Scientist: The starting design is a nanobody against a DUF7344 domain-containing protein from Natrialba.

Target: MDNWEGMFLDSVYDMLSETRCRYVLYHLNEVEETTVKELARVVTRREQDKPDEDNVTISLIHDHLPRLAGVGVIDYERANGTVETTDRFDPARETIERSKRTELEGGSSSTELTENR

Starting nanobody: QVQLQESGGGLVQAGGSLRLSCAASGSILSSNVVDWDRQAPGKQRELVATITSSGSTAYADSVKGRFTISRDNAKNTVYLQMNSLKPEDTAVYYCNAIWFTESGPYIVYWGQGTQVTVSS

The two are predicted to dock like this:
Amino acid sequence: MDNWEGMFLDSVYDMLSETRCRYVLYHLNEVEETTVKELARVVTRREQDKPDEDNVTISLIHDHLPRLAGVGVIDYERANGTVETTDRFDPARETIERSKRTELEGGSSSTELTENR
Amino acid sequence: QVQLQESGGGLVQAGGSLRLSCAASGSILSSNVVDWDRQAPGKQRELVATITSSGSTAYADSVKGRFTISRDNAKNTVYLQMNSLKPEDTAVYYCNAIWFTESGPYIVYWGQGTQVTVSS
Repeated sequence: MDNWEGMFLDSVYDMLSETRCRYVLYHLNEVEETTVKELARVVTRREQDKPDEDNVTISLIHDHLPRLAGVGVIDYERANGTVETTDRFDPARETIERSKRTELEGGSSSTELTENR
Repeated sequence: QVQLQESGGGLVQAGGSLRLSCAASGSILSSNVVDWDRQAPGKQRELVATITSSGSTAYADSVKGRFTISRDNAKNTVYLQMNSLKPEDTAVYYCNAIWFTESGPYIVYWGQGTQVTVSS
């Protein structure tokens, strides 16, 4: 693995360490192209703690989307709130899908749950 | 047509305070998000503070605890109270309003900017 791939993978794990970034990335893996409004609605609906949609919206506009764009995995147009995946999103798809399976689909390991009883 | 007019900029000594105002023509009440951005010479434009129509706020780390954004809907005005000013706060400050469509891209209305200069 060259240095570029290792640094990129670190960035992917940094993004996945945050709950809101995970839900954003999960949705973008499905649709590839969206708007801030649609993304805020989806994230608000999917997060367990029922966040305020206004709070989600400002965090997307001013925190999460700019940071994802800074990594290069999305193109985020602040002037109109459009969001698209880039070619750099593609190498991250398997990692994002594994994270989603662990977190959302609950592939909940019967072994792990049984051992913690 | 919505137009935004910033005011309240000027020269102030380090440690001082300024209050910026962003007044709107037309009905900016339909705007869901109002931002204050700033741009220093040779630097990229950056978010300073944001407020939604419901009053939710967020701040850049560099200004937390020193700046407060607020909204007066009766006056159709958004304010940025800037306390404990530092020379690195020197910039042109812009007020922006974000108008959300139902499901499509949003529209941004941009202010003209007001200069803030903080002397050491």

Numbering each chain sequentially, how does it sit?

Colleague: CDR1, CDR2 and framework L47 meet the target helix running from D54 to H62. CDR3 reaches across to target V36, K37 and the stretch from Y76 to T82. These structures and all effects on binding are a model's predictions, presumably reasonable guesses but not measurements.

Scientist: What about Y to Q at position 106? This CDR3 tyrosine lies against target V36, I61 and R78 through G81, hydrogen bonding to Y76 and the R78 and N80 backbones.

Colleague: Predicted affinity decreases sharply, and the mutant has no reliable placement. The starting interface probably depends on that broad ring for anchorage.

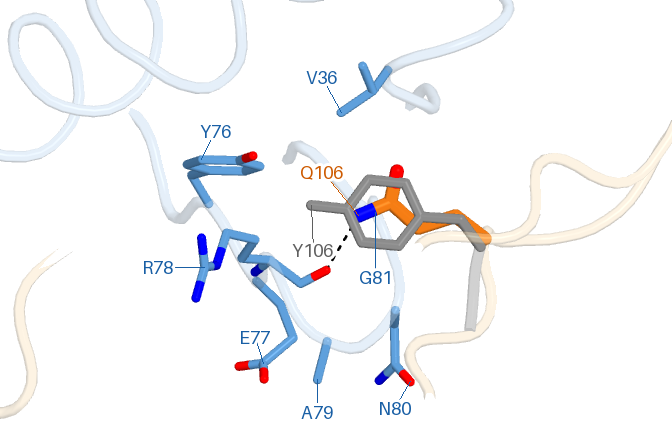
Y to Q at position 106 near target V36 and Y76 through G81, with the old side chain gray, the new orange and target residues blue. The close-ups each come from a single predicted structure, whose polar contacts are dashed; the text follows the consensus of the predictions, so the two can differ.

Scientist: Take D to I at position 35, S to K at 56 and E to S at 102. D35 hydrogen bonds to target H62, S56 to target N55, and E102 grazes target K37.

Colleague: There is a large decrease in predicted affinity, with no trustworthy pose. Isoleucine cannot keep the histidine bond, which may contribute, but the changes can't be separated.

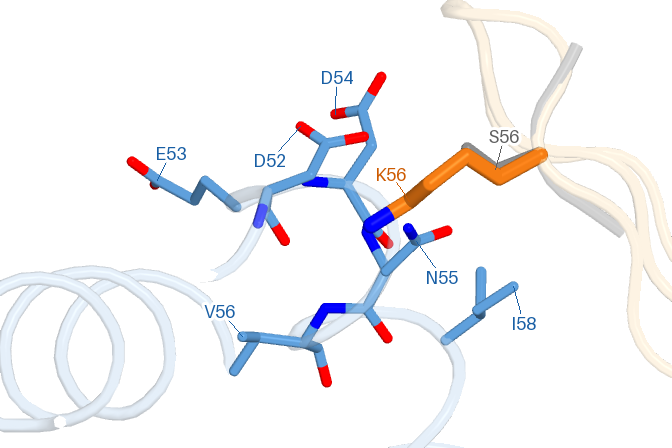
S to K at position 56, overlaid on the earlier pose, near target D52 through I58.

Scientist: And S to G at position 56, with F to I at 100? The serine bonds to target N55, while CDR3's F100 rests on target K37, T57 and I61.

Colleague: Predicted affinity decreases steeply, and the docking is uncertain. Losing the hydroxyl, the aromatic ring or both could be responsible.

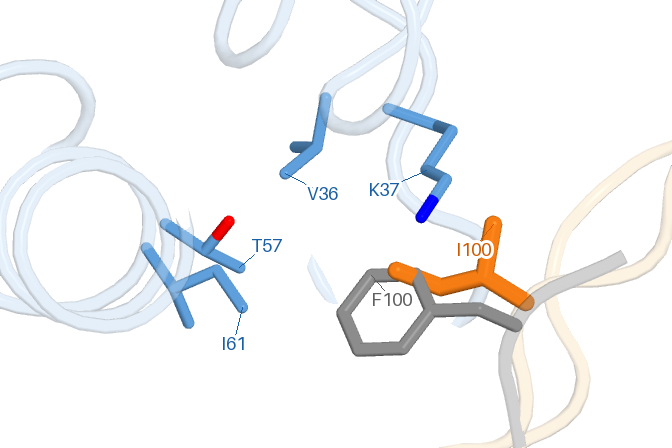
F to I at position 100, overlaid on the earlier pose, beside target V36, K37, T57 and I61.

Scientist: Consider V to L at position 33, T to S at 52 and T to L at 101. V33 contacts target I58, T52 target D54 and I58, and T101 brushes target K37.

Colleague: Predicted affinity increases, making this the running best. L33 lightly touches target T57, I58, I61 and H62. S52 hydrogen bonds to target D54, S56 gains a bond to target D52, and L101 and E102 form backbone bonds with target K37. The added polar contacts may explain it, though no change earns sole credit.

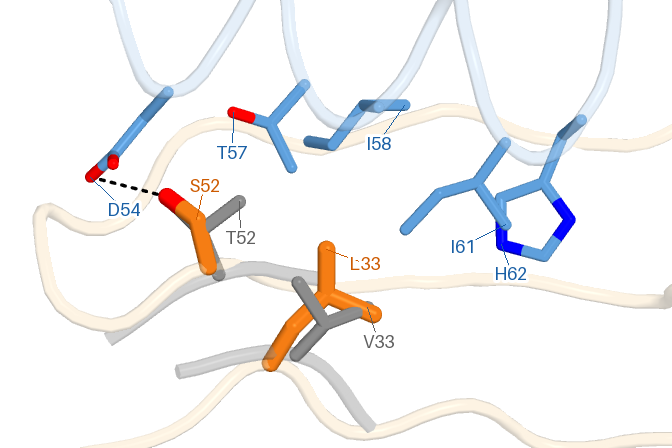
T to S at position 52 and V to L at 33, beside target D54, T57, I58, I61 and H62.

Scientist: From there, what about S to D at position 54? That CDR2 serine hydrogen bonds to target D54.

Colleague: The model predicts a large decrease in affinity and cannot settle on a pose. A hydrogen bond donor becomes a negative charge near target D52 and D54, so repulsion is likely.

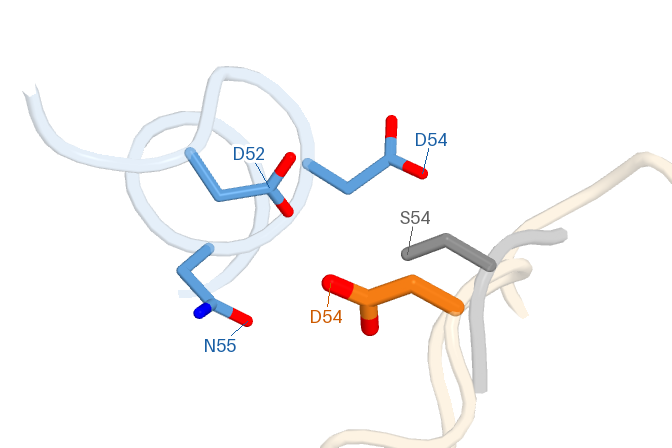
S to D at position 54, near target D52, D54 and N55.

Scientist: Suppose we change E to P at position 102 and Y to A at 106. E102 has its backbone bond with target K37, and Y106 spans target V36, I61 and R78 through G81.

Colleague: Predicted affinity decreases greatly, leaving no dependable pose. Alanine removes the ring and proline restricts the loop; either might unsettle CDR3.

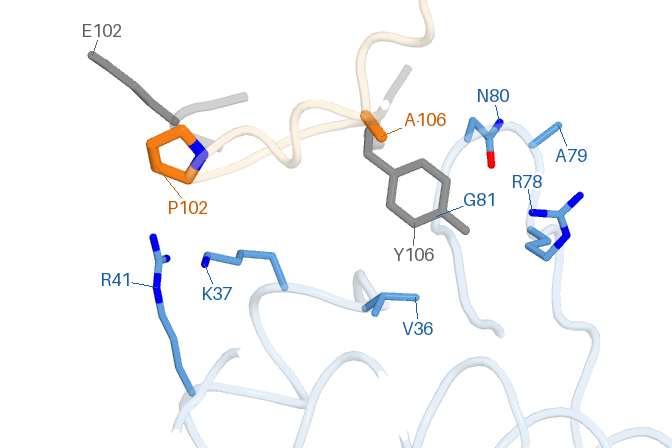
Y to A at position 106 and E to P at 102, near target V36, K37, R41 and R78 through G81.

Scientist: How about N to K at position 32? This CDR1 asparagine has no lasting target contact.

Colleague: With that change alone, predicted affinity increases, and the mutant becomes the running best. K32 forms a salt bridge with target D54. Its long, positive side chain apparently suits this acidic end of the helix.

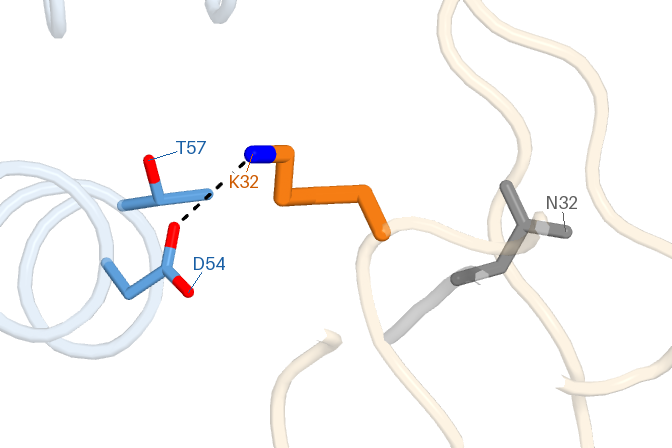
N to K at position 32, beside target D54 and T57.

Scientist: Now A to K at position 58, E to P at 102 and Y to S at 106. A58 skims target I58, E102 bonds to target K37, and Y106 covers target V36, I61 and R78 through G81.

Colleague: Predicted affinity decreases substantially. K58 leans on target I58, P102 keeps the backbone bond, and S106 bonds to the target's N80 and G81 backbones. But the ring's packing disappears, along with K32's salt bridge and L33's packing on target I58, which together may account for it.

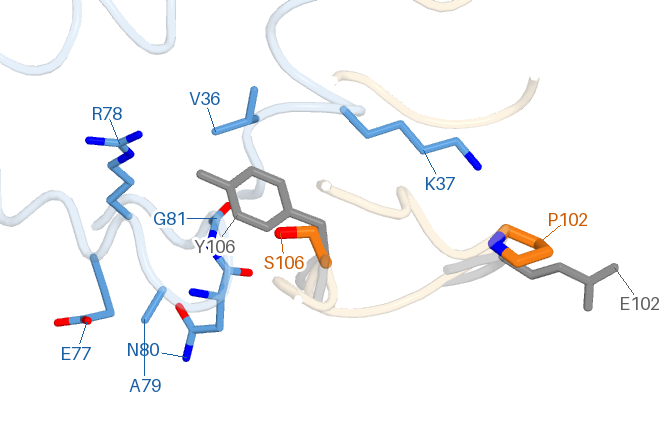
Y to S at position 106 and E to P at 102, near target V36, K37 and E77 through G81.

Scientist: What of L to M at position 33, S to E at 54 and Y to E at 106? L33 sits on target I58, S54 bonds to target D54, and Y106 lies along target R78 through G81.

Colleague: A large decrease in predicted affinity follows. M33 contacts target D54, T57 and I58, E54 hardly reaches target D52, and E106 shifts to target T35 and K37. Binder K32, D35 and E102 lose their bonds. Another acid at 54 may again be repelled, although the other changes confound that.

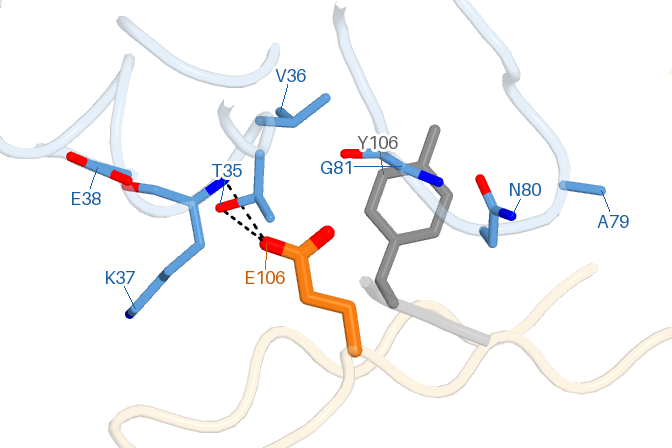
Y to E at position 106, near target T35 through E38 and A79 through G81.

Scientist: Take S to I at position 56 and Y to S at 106. S56 bonds to target D52 and N55, and Y106 has its usual contacts around target N80.

Colleague: Here predicted affinity decreases. I56 only packs where serine hydrogen bonded. S106 holds the target's N80 and G81 backbones but gives up the ring's packing, and P105 leaves target T82. Both changes plausibly cost something.

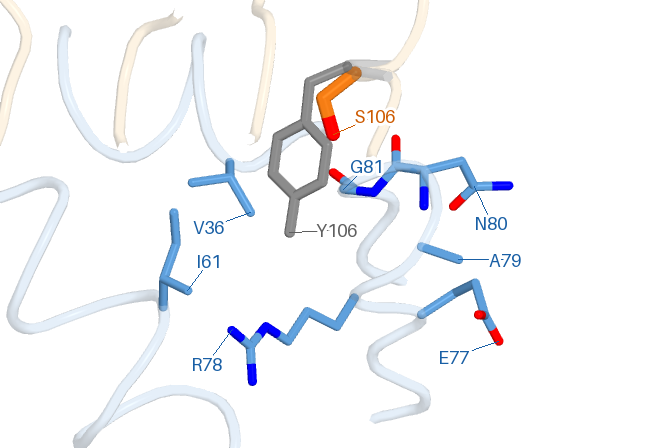
Y to S at position 106, near target V36, I61 and E77 through G81.

Scientist: And S to G at position 56, F to S at 100 and Y to V at 106? S56 bonds to target D52 and N55, F100 now rests on target V36, K37 and T57, and Y106 also meets target V36.

Colleague: Predicted affinity decreases heavily, and no convincing pose emerges. Removing both rings and a hydroxyl probably leaves too little to hold the nanobody in place.

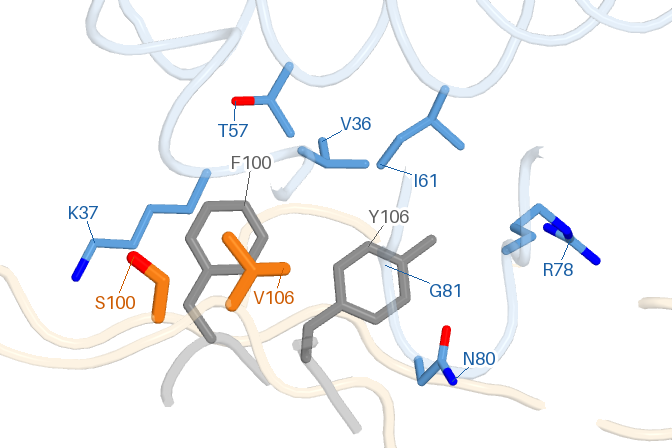
Y to V at position 106 and F to S at 100, near target V36, K37, T57, I61, R78, N80 and G81.

Scientist: What about only F to P at position 100, where the ring covers target V36, K37 and T57?

Colleague: That brings a sharp decrease in predicted affinity and an unresolved pose. Phenylalanine likely bridges the target's helices, though proline could also distort the loop.

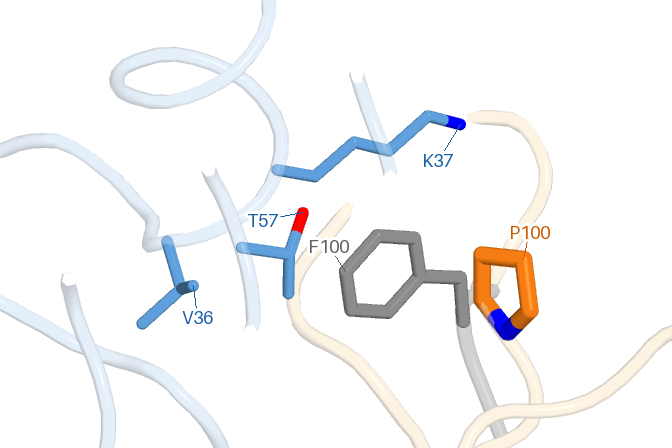
F to P at position 100, beside target V36, K37 and T57.

Scientist: And F to P at position 100 with L to I at 101? Beside those same F100 contacts, L101 makes a backbone bond with target K37.

Colleague: Again predicted affinity decreases sharply, without a reliable pose. Proline alone does that, so we learn little about isoleucine.

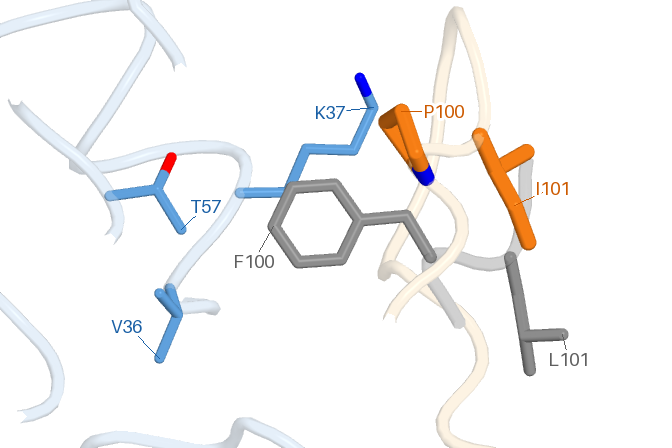
F to P at position 100 and L to I at 101, near target V36, K37 and T57.

Scientist: Consider K to R at position 32 and V to L at 108. K32 pairs with target D54, and V108 touches target A79.

Colleague: Predicted affinity decreases. L108 still meets target A79, but R32 finds no stable partner, L33 loses its packing on target I58, and Y106 leaves target I61. The missing salt bridge is a plausible cause, suggesting that geometry matters as well as charge.

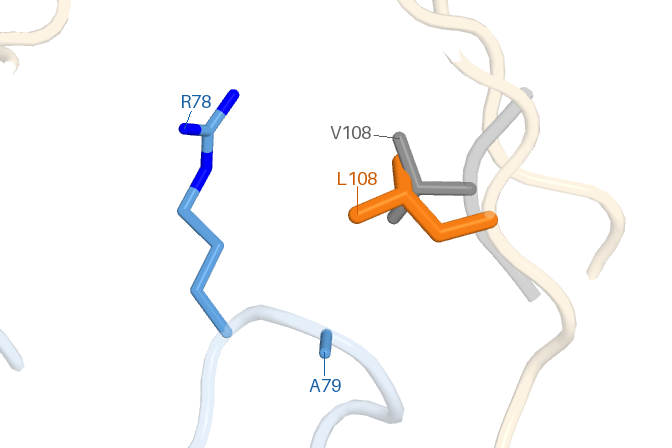
V to L at position 108, beside target R78 and A79.

Scientist: What about P to R at position 105 and V to I at 108? P105 rests on target N80 and T82, and V108 on target A79.

Colleague: This gives an increase in predicted affinity and a new running best. R105 packs against target T82, I108 grazes target R78 and A79, and G104 gains a backbone bond with target T35. However, L101 and E102 lose their bonds to target K37, and binder D37 its salt bridge with target R78. Removing proline may let the loop settle differently, but the contacts don't clearly explain the gain.

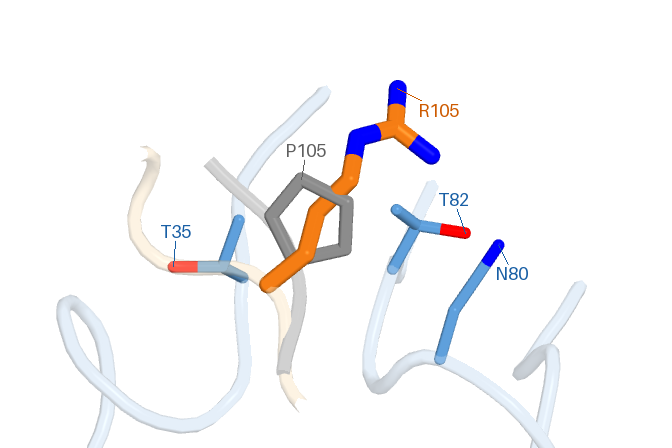
P to R at position 105, near target T35, N80 and T82.

Scientist: Now A to L at position 58, Y to Q at 106 and I to V at 107. A58 brushes target I58, I107 brushes target A79, and Y106 contacts target V36, I61, Y76 and R78 through G81.

Colleague: Predicted affinity is essentially unchanged, so the running best stays. Q106 keeps the bonds to the target's R78 and N80 backbones and lies against N80 and G81. L58 packs on target I58 and I108 on target A79, while V107 remains peripheral. Unlike the starting design, this interface may have enough support elsewhere to spare the ring.

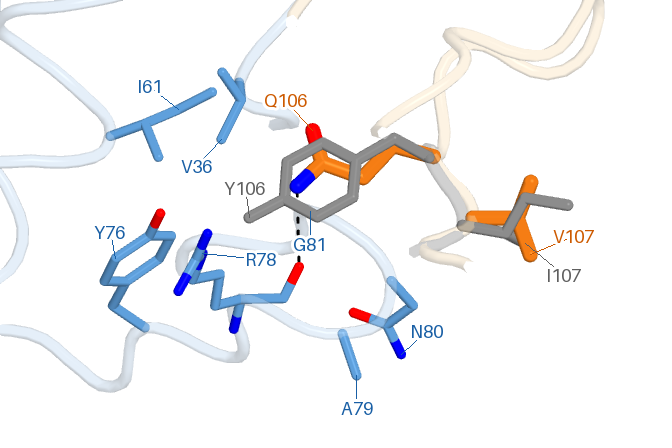
Y to Q at position 106 and I to V at 107, near target V36, I61, Y76 and R78 through G81.

Scientist: And S to A at position 31, W to F at 99 and Y to Q at 106? Neither S31 nor W99 consistently touches the target, and Y106 sits as before.

Colleague: Predicted affinity holds about level, and the running best stands. A31 and F99 make no steady contact, while Q106 keeps the same backbone bonds. Glutamine therefore seems tolerable here without help from L58.

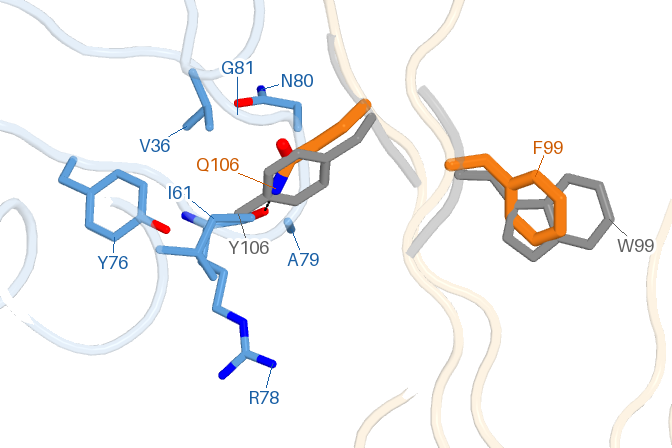
Y to Q at position 106 and W to F at 99, near target V36, I61, Y76 and R78 through G81.

Scientist: What about L to I at position 33 and L to P at 101? L33 lies on target I58, and L101 now just grazes target K37.

Colleague: Predicted affinity decreases by a wide margin. I33 contacts target T57 and I58, P101 makes a backbone bond with target K37, and binder S53 and S54 gain bonds. Yet K32 and S52 lose their bonds to target D54, and I98 leaves target I61. Either change may have shifted the loops along the helix.

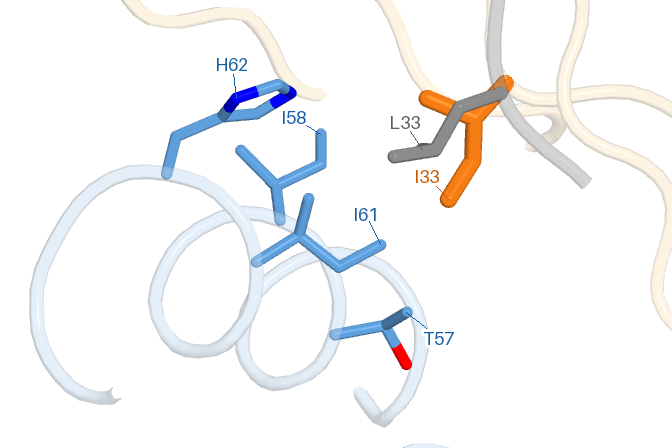
L to I at position 33, beside target T57, I58, I61 and H62.

Scientist: Which design comes out best overall?

Colleague: The one carrying K32, L33, S52, L101, R105 and I108. Its modelled interface is confident, and its predicted affinity is far above the starting design's.

Final nanobody: QVQLQESGGGLVQAGGSLRLSCAASGSILSSKLVDWDRQAPGKQRELVATISSSGSTAYADSVKGRFTISRDNAKNTVYLQMNSLKPEDTAVYYCNAIWFLESGRYIIYWGQGTQVTVSS

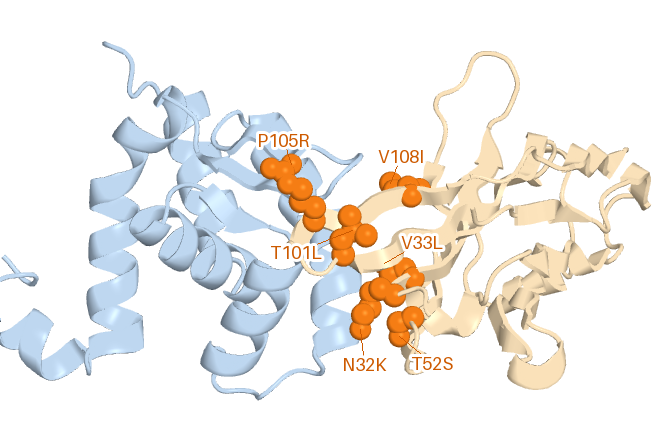
The final complex, with the target pale blue, the binder pale orange and side chains that differ from the start as orange spheres.

Scientist: So what does this target want from a binder?

Colleague: The predictions favor lysine at 32 and serines at 52, 54 and 56, facing target D52, D54 and N55. Further along that helix, they favor L33 and I98 against target I58 and I61, with D35 bonding to target H62. In CDR3, they favor phenylalanine at 100 over target V36, K37 and T57, and the pairing of R105 with I108. Tyrosine at 106 combines broad packing with bonds to the target's R78 and N80 backbones; glutamine matches it only in the improved design.

They argue against an acid at 54 and proline at 100. Less certainly, because other changes came along, they disfavor arginine at 32, replacing serine at 56, small side chains at 106, and proline at 101 or 102.